Changes to a minibinder against a bacterial HEPN domain-containing protein

The target is a bacterial HEPN domain-containing protein, shown here as a sequence that may be one domain of it: MEQLKEDIGTRKDLCLYRIKTAKDNLRSARILLEAEEYKSANNRAYYAVFHALNAIHALNGNAFKRHKEAIANFNKNYVKTEIFPRSIGRKIGEAEEIRHASDYDDFYIASREESQRQVIVAEEFIQMVEEYCEKIADDESKTGECTEK

The starting binder is: QKFKKIILIYFVLLLSIIQDLEFDDDDDDDDEDDIEELIEIIDELYDFVKKNSKNPKVFEKAFKKFKSAVKDKASVEDIFSAFEEFFLEFLEAQ

In silico complex, binder last:
């Protein structure tokens, strides 16, 4: 884990940008689901989750080189601590496993019901991340400009 | 038509990620993850257009050119031009 030295304003901008990218992936997942492209919908739902997870890391000044490291740190520091519900940690892991199967198994058949669940998980997680980031931004605003020297 | 809508959504998503690469011009491993995501999106797009076209040979060369432009980090203008060429040939193959 690398701790970024950017100020809070830069971290907020990165967080918002990662949330935007997550929402773009969620929108793509919904359209693919409607078009019955379930494997692709699952992949877009995973990347929606992953970018939202990285928005949390960006806001808190953390950076990771690999997907598994970012997810493991999130589970340790935000799920096991119950900042996020414990069920979301399991659902993130399932989304990654489904993306892996979609990428490596040419005969993998994604179901409509599985893709519907993955899109719902991505939607729920993005909402949780937005609420968390808004809470942190509000706390930073309350401290104002007291750190100028 | 929904096929056109889906193709355009993938292209917008690709452009968004490509713009991120230009903002993260620092030398580090972040480029590796972003390129992996780009290639996955491009491969998903190809799978979609190939299975929804009766004659994918018409646009195959143009699509390979588009994919190469993205992999080689060509300018946004070159990537857009290659996408246009592919898209027009896809429409002709319908």
């Amino acid at each position: 884990m690398e701790q970024l030295k950017e100020d809070i304003g830069t971290r907020k901008d990165l967080c918002l940008y990662r949330i935007k990218t997550a929402k773009d992936n969620l929108r793509s997942a919904r359209i693919l689901l409607e078009a019955e492209e379930y494997k692709s919908a699952n992949n877009r739902a995973y990347y929606a989750v992953f970018h939202a997870l990285n928005a949390i890391h960006a806001l808190n000044g953390n950076a990771f080189k690999r997907h598994k490291e970012a997810i493991a740190n999130f589970n340790k520091n935000y799920v096991k601590t119950e900042i996020f519900p414990r069920s979301i940690g399991r659902k993130i892991g399932e989304a990654e496993e489904i993306r892996h199967a979609s990428d490596y198994d040419d005969f993998y058949i994604a179901s409509r019901e599985e893709s519907q669940r993955q899109v719902i998980v991505a939607e729920e997680f993005i909402q949780m991340v937005e609420e968390y980031c808004e809470k942190i931004a509000d706390d930073e605003s309350k401290t104002g400009e007291c750190t100028e020297k | 038509q929904k096929f056109k809508k889906i193709i355009l959504i993938y292209f917008v998503l690709l452009l968004s990620i490509i713009q991120d690469l230009e903002f993260d011009d620092d030398d580090d491993d972040d480029d590796e993850d972003d390129i992996e995501e780009l290639i996955e999106i491009i491969d998903e797009l190809y799978d979609f257009v190939k299975k929804n076209s009766k004659n994918p040979k018409v646009f195959e060369k143009a699509f390979k050119k588009f994919k190469s432009a993205v992999k080689d980090k060509a300018s946004v203008e070159d990537i857009f031009s290659a996408f246009e060429e592919f898209f027009l040939e896809f429409l002709e193959a319908q």

All structures and outcomes here come from computer modelling of the interface, and none was measured in the laboratory.

What happens when the binder's Asp20 changes to Glu and its Glu37 to Gln? The pair scores below the starting design, which remains the running best. Asp20, in helix 1, hydrogen-bonds to the target's Tyr17 and forms a salt bridge with Arg18. Glu37, in helix 2, lies against the target's Tyr47 and hydrogen-bonds to His51. One change lengthens an acid and the other removes a charge, but the variant cannot be placed reliably, and either could be responsible.

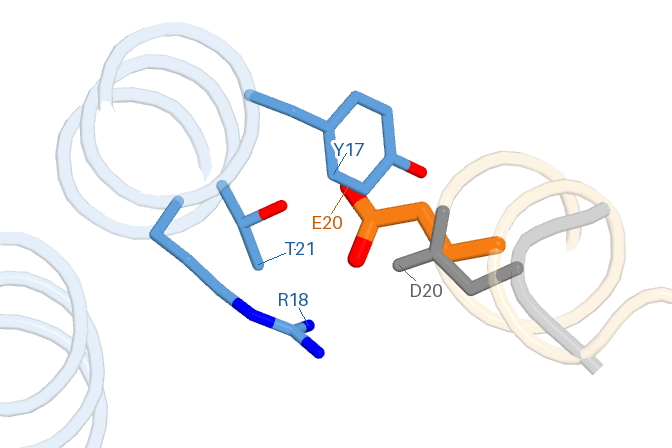
Asp20 to Glu near the target's Tyr17, Arg18 and Thr21, with the variant laid onto the earlier pose, the old side chain gray, the new one orange and target residues blue. Dashes in these pictures mark polar contacts in a single prediction; a bond that most other predictions lack is treated as absent in the text.

How does the binder fare with Lys51 to Arg, in helix 2? It scores above the starting design and becomes the running best. Both side chains form a salt bridge with the target's own Glu37, a loop residue. Arginine's broad, flat charged group may meet that carboxylate at a better angle.

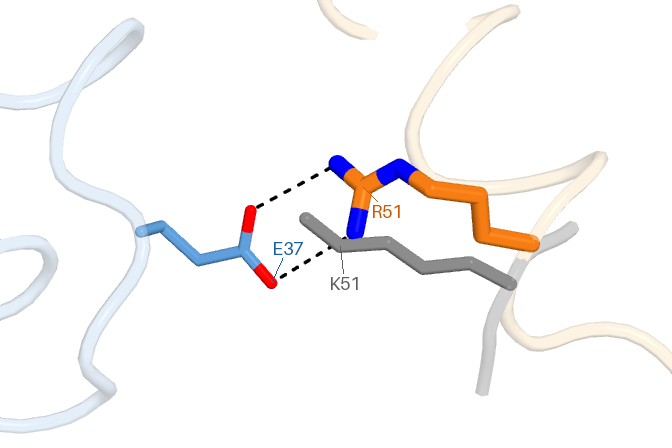
Lys51 to Arg beside the target's Glu37.

What does Leu13 to Phe do in the binder's helix 1? The variant scores far below the running best. The leucine only grazes the target's Asn25, Ser28 and Arg44, and with phenylalanine no dependable pose emerges. A rigid ring may be too bulky for this polar spot.

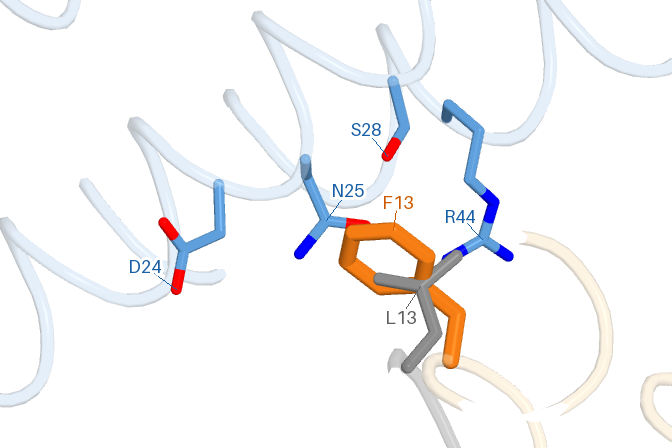
Leu13 to Phe near the target's Asp24, Asn25, Ser28 and Arg44.

What comes of changing the binder's Tyr10 to Val and Asp30 to Glu? Together they score far below the running best. Tyr10, in helix 1, hydrogen-bonds to the target's Ser40, while Asp30, in helix 2, just brushes Phe64 and Lys65. Valine lacks tyrosine's reach and hydroxyl, making it the likelier cause, but the variant's placement is uncertain and neither change is tested alone.

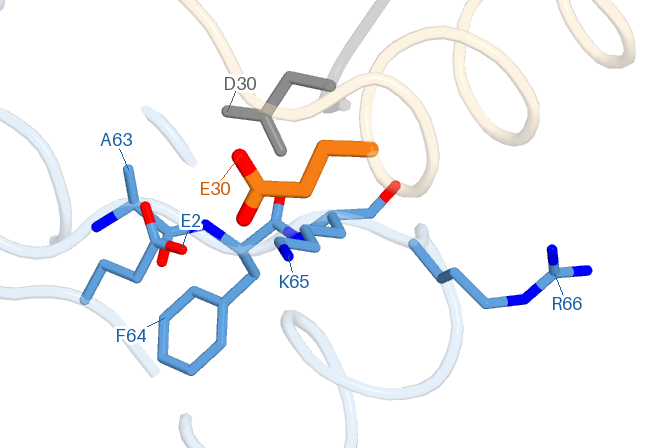
Asp30 to Glu, with the variant laid onto the earlier pose, near the target's Phe64, Lys65 and Arg66.

What if the binder's Glu37 changes to Ile? The result scores far below the running best. The glutamate rests against the target's Tyr47, and the isoleucine variant finds no reliable pose. A branched hydrocarbon could in principle cover an aromatic ring, but it offers nothing to the polar and positive groups around it.

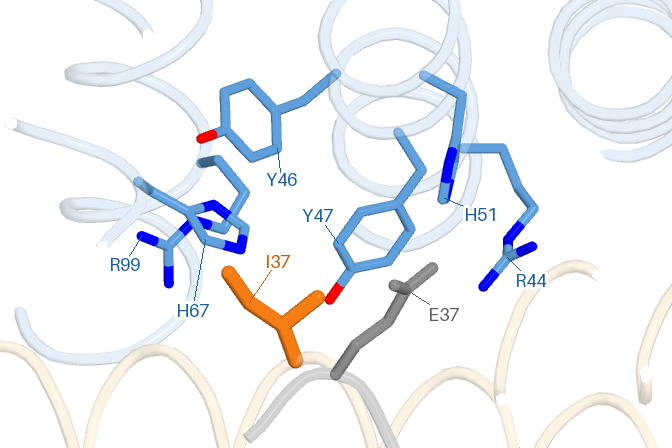
Glu37 to Ile among the target's Arg44, Tyr47, His51 and Arg99.

How do Ile9 to Val, in the binder's helix 1, and Glu44 to Asn, in helix 2, work out? This design scores far above the running best and replaces it. Valine keeps isoleucine's contacts with the target's Ser28 and Ile31. Asparagine gives up glutamate's hydrogen bond to the target's Asn43 and salt bridge with Arg44, and only skims Lys39, Ser40 and Asn43. Meanwhile the binder's Leu13 settles against Ser28 and Arg44, and its Glu37 also meets Arg44. Shorter side chains may let the helices sit closer, though the credit cannot be divided between the changes.

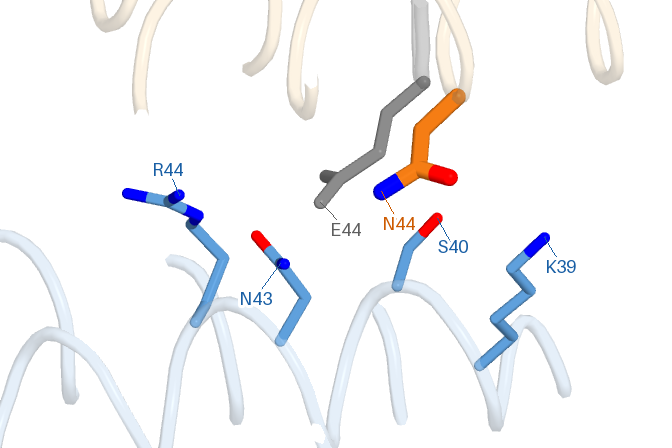
Glu44 to Asn near the target's Lys39, Ser40, Asn43 and Arg44.

Where does Glu37 to Leu leave the binder? It scores far below the running best. The glutamate now forms a salt bridge with the target's Arg44, hydrogen-bonds to His51 and leans on Tyr47. Leucine is similar in size but can make neither polar interaction, which may be why the model cannot settle on a pose.

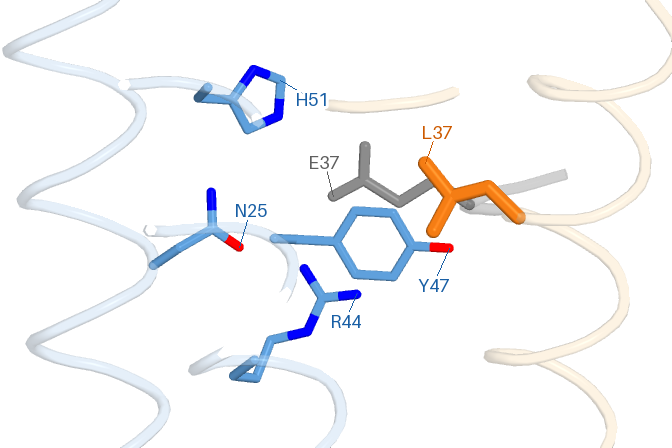
Glu37 to Leu near the target's Asn25, Arg44, Tyr47 and His51.

What is the effect of Tyr46 to Trp, in the binder's helix 2, with Phe83 to Tyr, in helix 4? The pair scores above the running best, and both changes are carried forward. Neither position touches the target consistently, before or after, so the contacts do not explain the gain. The larger aromatic side chains might alter the binder's own packing.

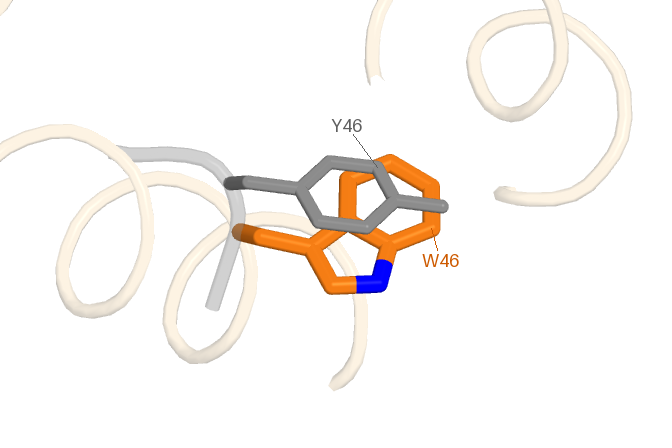
Tyr46 to Trp in the binder, with no target residue close enough to be drawn.

What follows from Asp47 to Met and Arg51 to His, both in the binder's helix 2? The design scores far below the running best. Position 47 has only a glancing contact with the target's Lys39 either way, while histidine loses arginine's salt bridge with the target's Glu37. Being shorter and mostly uncharged, histidine is a plausible cause, although removing an acid near Lys39 could also matter.

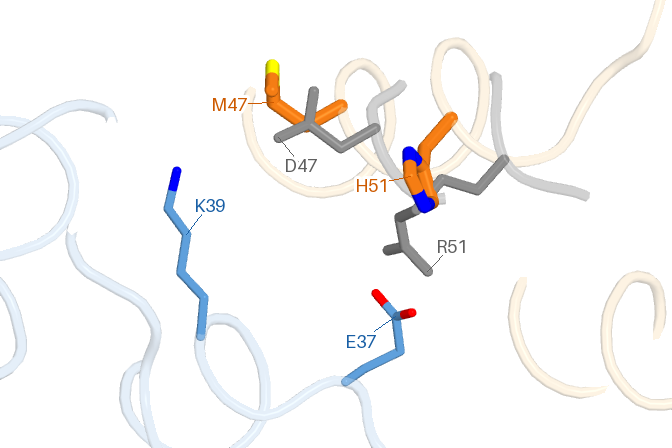
Arg51 to His and Asp47 to Met near the target's Glu37 and Lys39.

How does the binder respond to Glu37 to Met? It scores far below the running best. Flexible methionine fits against the target's Asn43, Tyr46, Tyr47 and Arg99, but the salt bridge with Arg44 is gone, and the binder's Leu13 slips away from Ser28. Broader packing apparently cannot replace the charge pair.

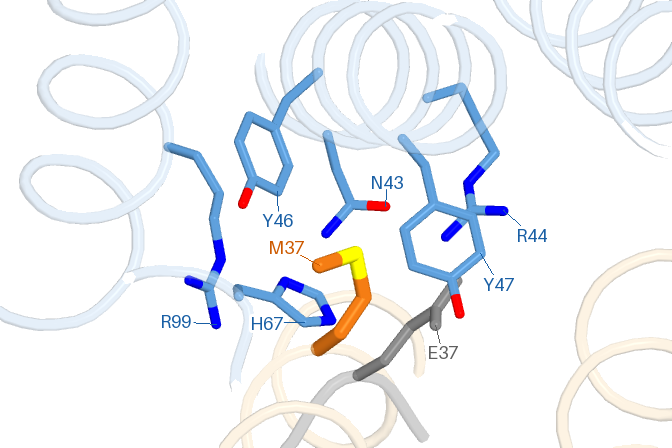
Glu37 to Met among the target's Asn43, Arg44, Tyr46, Tyr47 and Arg99.

What about the binder's Asp27 to Tyr, in a loop, with Asn52 to Lys, in helix 2? The variant scores about level with the running best, and neither change is kept. Tyrosine loses aspartate's salt bridge with the target's Lys65 and finds no lasting partner. Lysine, like asparagine, merely grazes the target's Glu37. The loop's salt bridge seems to contribute little, unless the two changes offset each other.

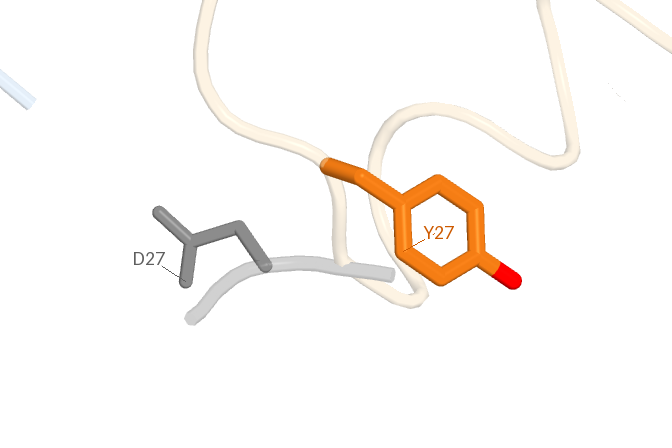
Asp27 to Tyr, with the old binder laid onto the new pose and no target residue close enough to be drawn.

What does Ile41 to Phe bring to the binder's helix 2? This one scores below the running best. Both residues lie against the target's Arg44, but with phenylalanine the binder shifts, and its Tyr10 gains a hydrogen bond to the target's Glu37. The ring probably needs more room than the earlier pose allows.

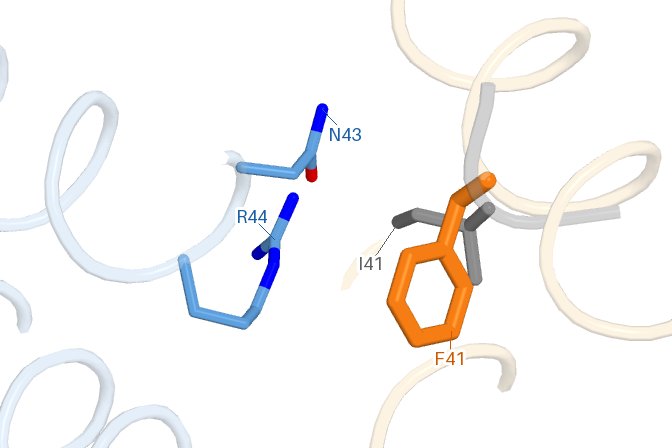
Ile41 to Phe beside the target's Asn43 and Arg44.

What happens with the binder's Glu36 to Gly and Glu37 to Met together? They score far below the running best. These helix 2 neighbours form salt bridges with the target's Arg99 and Arg44 respectively, and without them the pose is in doubt. Glycine can also loosen a helix, but methionine alone already costs a great deal, so glycine's share is unknown.

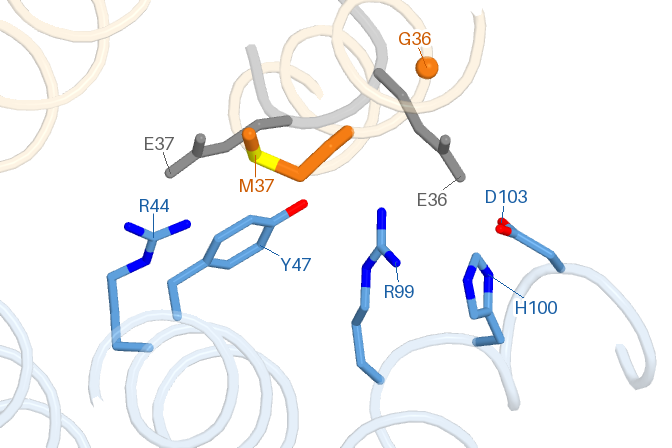
Glu37 to Met and Glu36 to Gly, with the variant laid onto the earlier pose, near the target's Arg44, Tyr47 and Arg99.

How does Leu13 to Ser turn out, in the binder's helix 1? It scores above the running best and takes its place. Leucine presses against the target's Ser28 and Arg44, whereas serine hardly reaches them. Yet the binder's Val9 now meets the target's Leu32, and its Glu40 hydrogen-bonds to Tyr104. A small residue may let the rest of the interface seat better, which would also fit the result with phenylalanine.

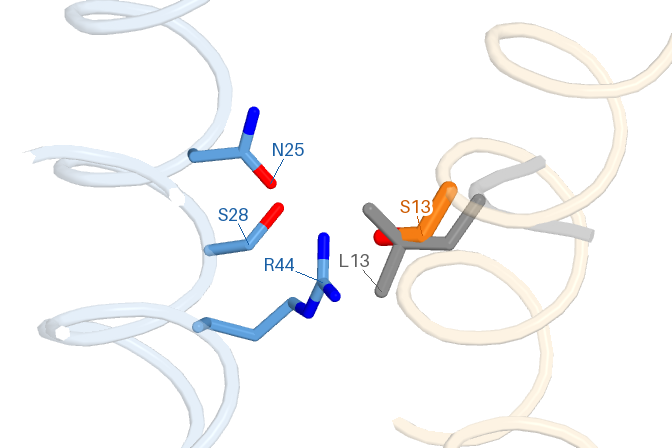
Leu13 to Ser near the target's Asn25, Ser28 and Arg44.

What do the binder's Ser13 to Asn and Glu37 to Asp do as a pair? The variant scores far below the running best. Asparagine adds a hydrogen bond to the target's Ser28 and lies against Arg44, and aspartate keeps glutamate's contacts with Arg44 and Tyr47. However, the binder's Glu40 loses its hydrogen bond to Tyr104. Extra bulk at 13 or shorter reach at 37 could strain the fit, and this trial cannot separate them.

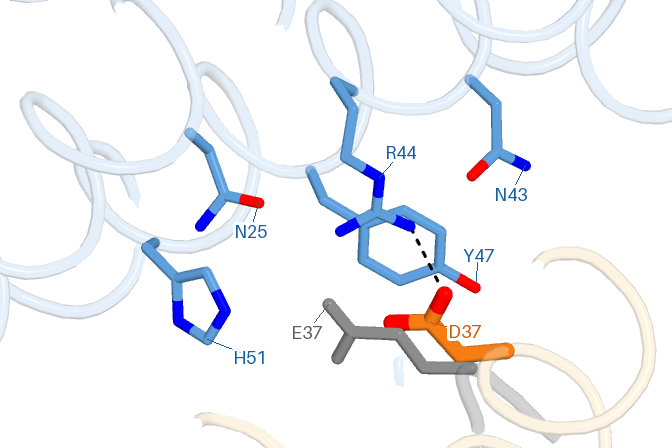
Glu37 to Asp near the target's Asn43, Arg44, Tyr47 and His51.

What results from Glu37 to Leu with Glu40 to Phe, in the binder's helix 2? The design scores far below the running best. Leucine stays on the target's Tyr47 but loses the salt bridge with Arg44. Glu40, though close to the like charge of the target's Asp103, hydrogen-bonds to Asn43, Tyr47 and Tyr104 and pairs with Arg99. Phenylalanine only rests against Lys39, Ser40, Asn43 and Asp103.

The binder also shifts. Its Tyr10 gains a hydrogen bond to the target's Glu37, but its Asp33, Glu36 and Ile41 lose their contacts with His67, Arg99 and Arg44 respectively. Dismantling this polar network probably matters, although leucine at 37 is costly even alone.

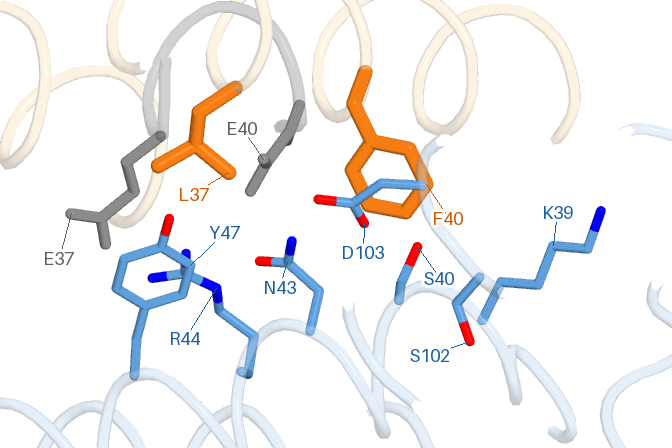
Glu40 to Phe and Glu37 to Leu near the target's Lys39, Asn43, Arg44, Tyr47 and Asp103.

The best design overall carries Ile9 to Val, Leu13 to Ser, Glu44 to Asn, Tyr46 to Trp, Lys51 to Arg and Phe83 to Tyr. It scores far above the starting design, and its interface is predicted with confidence.

Its sequence is: QKFKKIILVYFVSLLSIIQDLEFDDDDDDDDEDDIEELIEIIDNLWDFVKRNSKNPKVFEKAFKKFKSAVKDKASVEDIFSAYEEFFLEFLEAQ

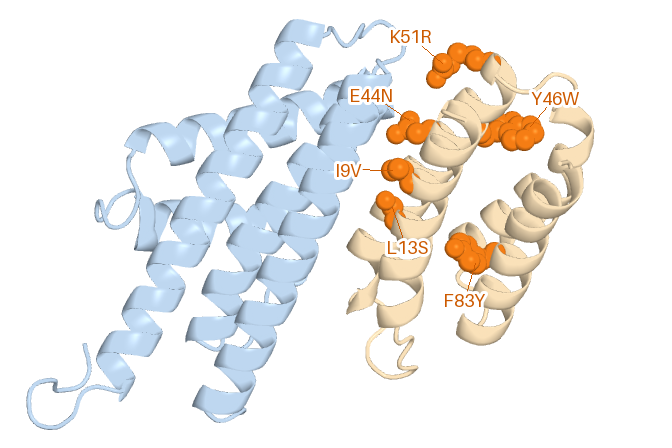
The whole final complex, with the target pale blue, the binder pale orange and the side chains that differ from the start as orange spheres.

For this target, the predictions favor an acidic face on the binder's helix 2. The clearest case is Glu37, which pairs with the target's Arg44 and lies against Tyr47. Beside it, Glu36 and Glu40 engage the target's Arg99 and Tyr104, and Asp33 hydrogen-bonds to His67, though none of these is tested alone. Further along, the binder's Ile41 rests on Arg44, its Phe48 lies against the target's Glu37, and arginine is the preferred partner for that acid at position 51.

On helix 1, the predictions favor compact hydrophobic residues, Ile6 and Val9, against the target's patch of Ile31, Leu32 and Ala35, and a small serine at 13. The binder's Tyr10 and Asp20 supply hydrogen bonds to the target's Ser40 and Tyr17. Asn44, like Val9, arrives as part of a favorable pair, as do Trp46 and Tyr83 away from the interface. The changes to avoid, on these predictions, are hydrophobic replacements for the binder's Glu37, phenylalanine at 13 or 41, and probably any loss of the positive charge at 51.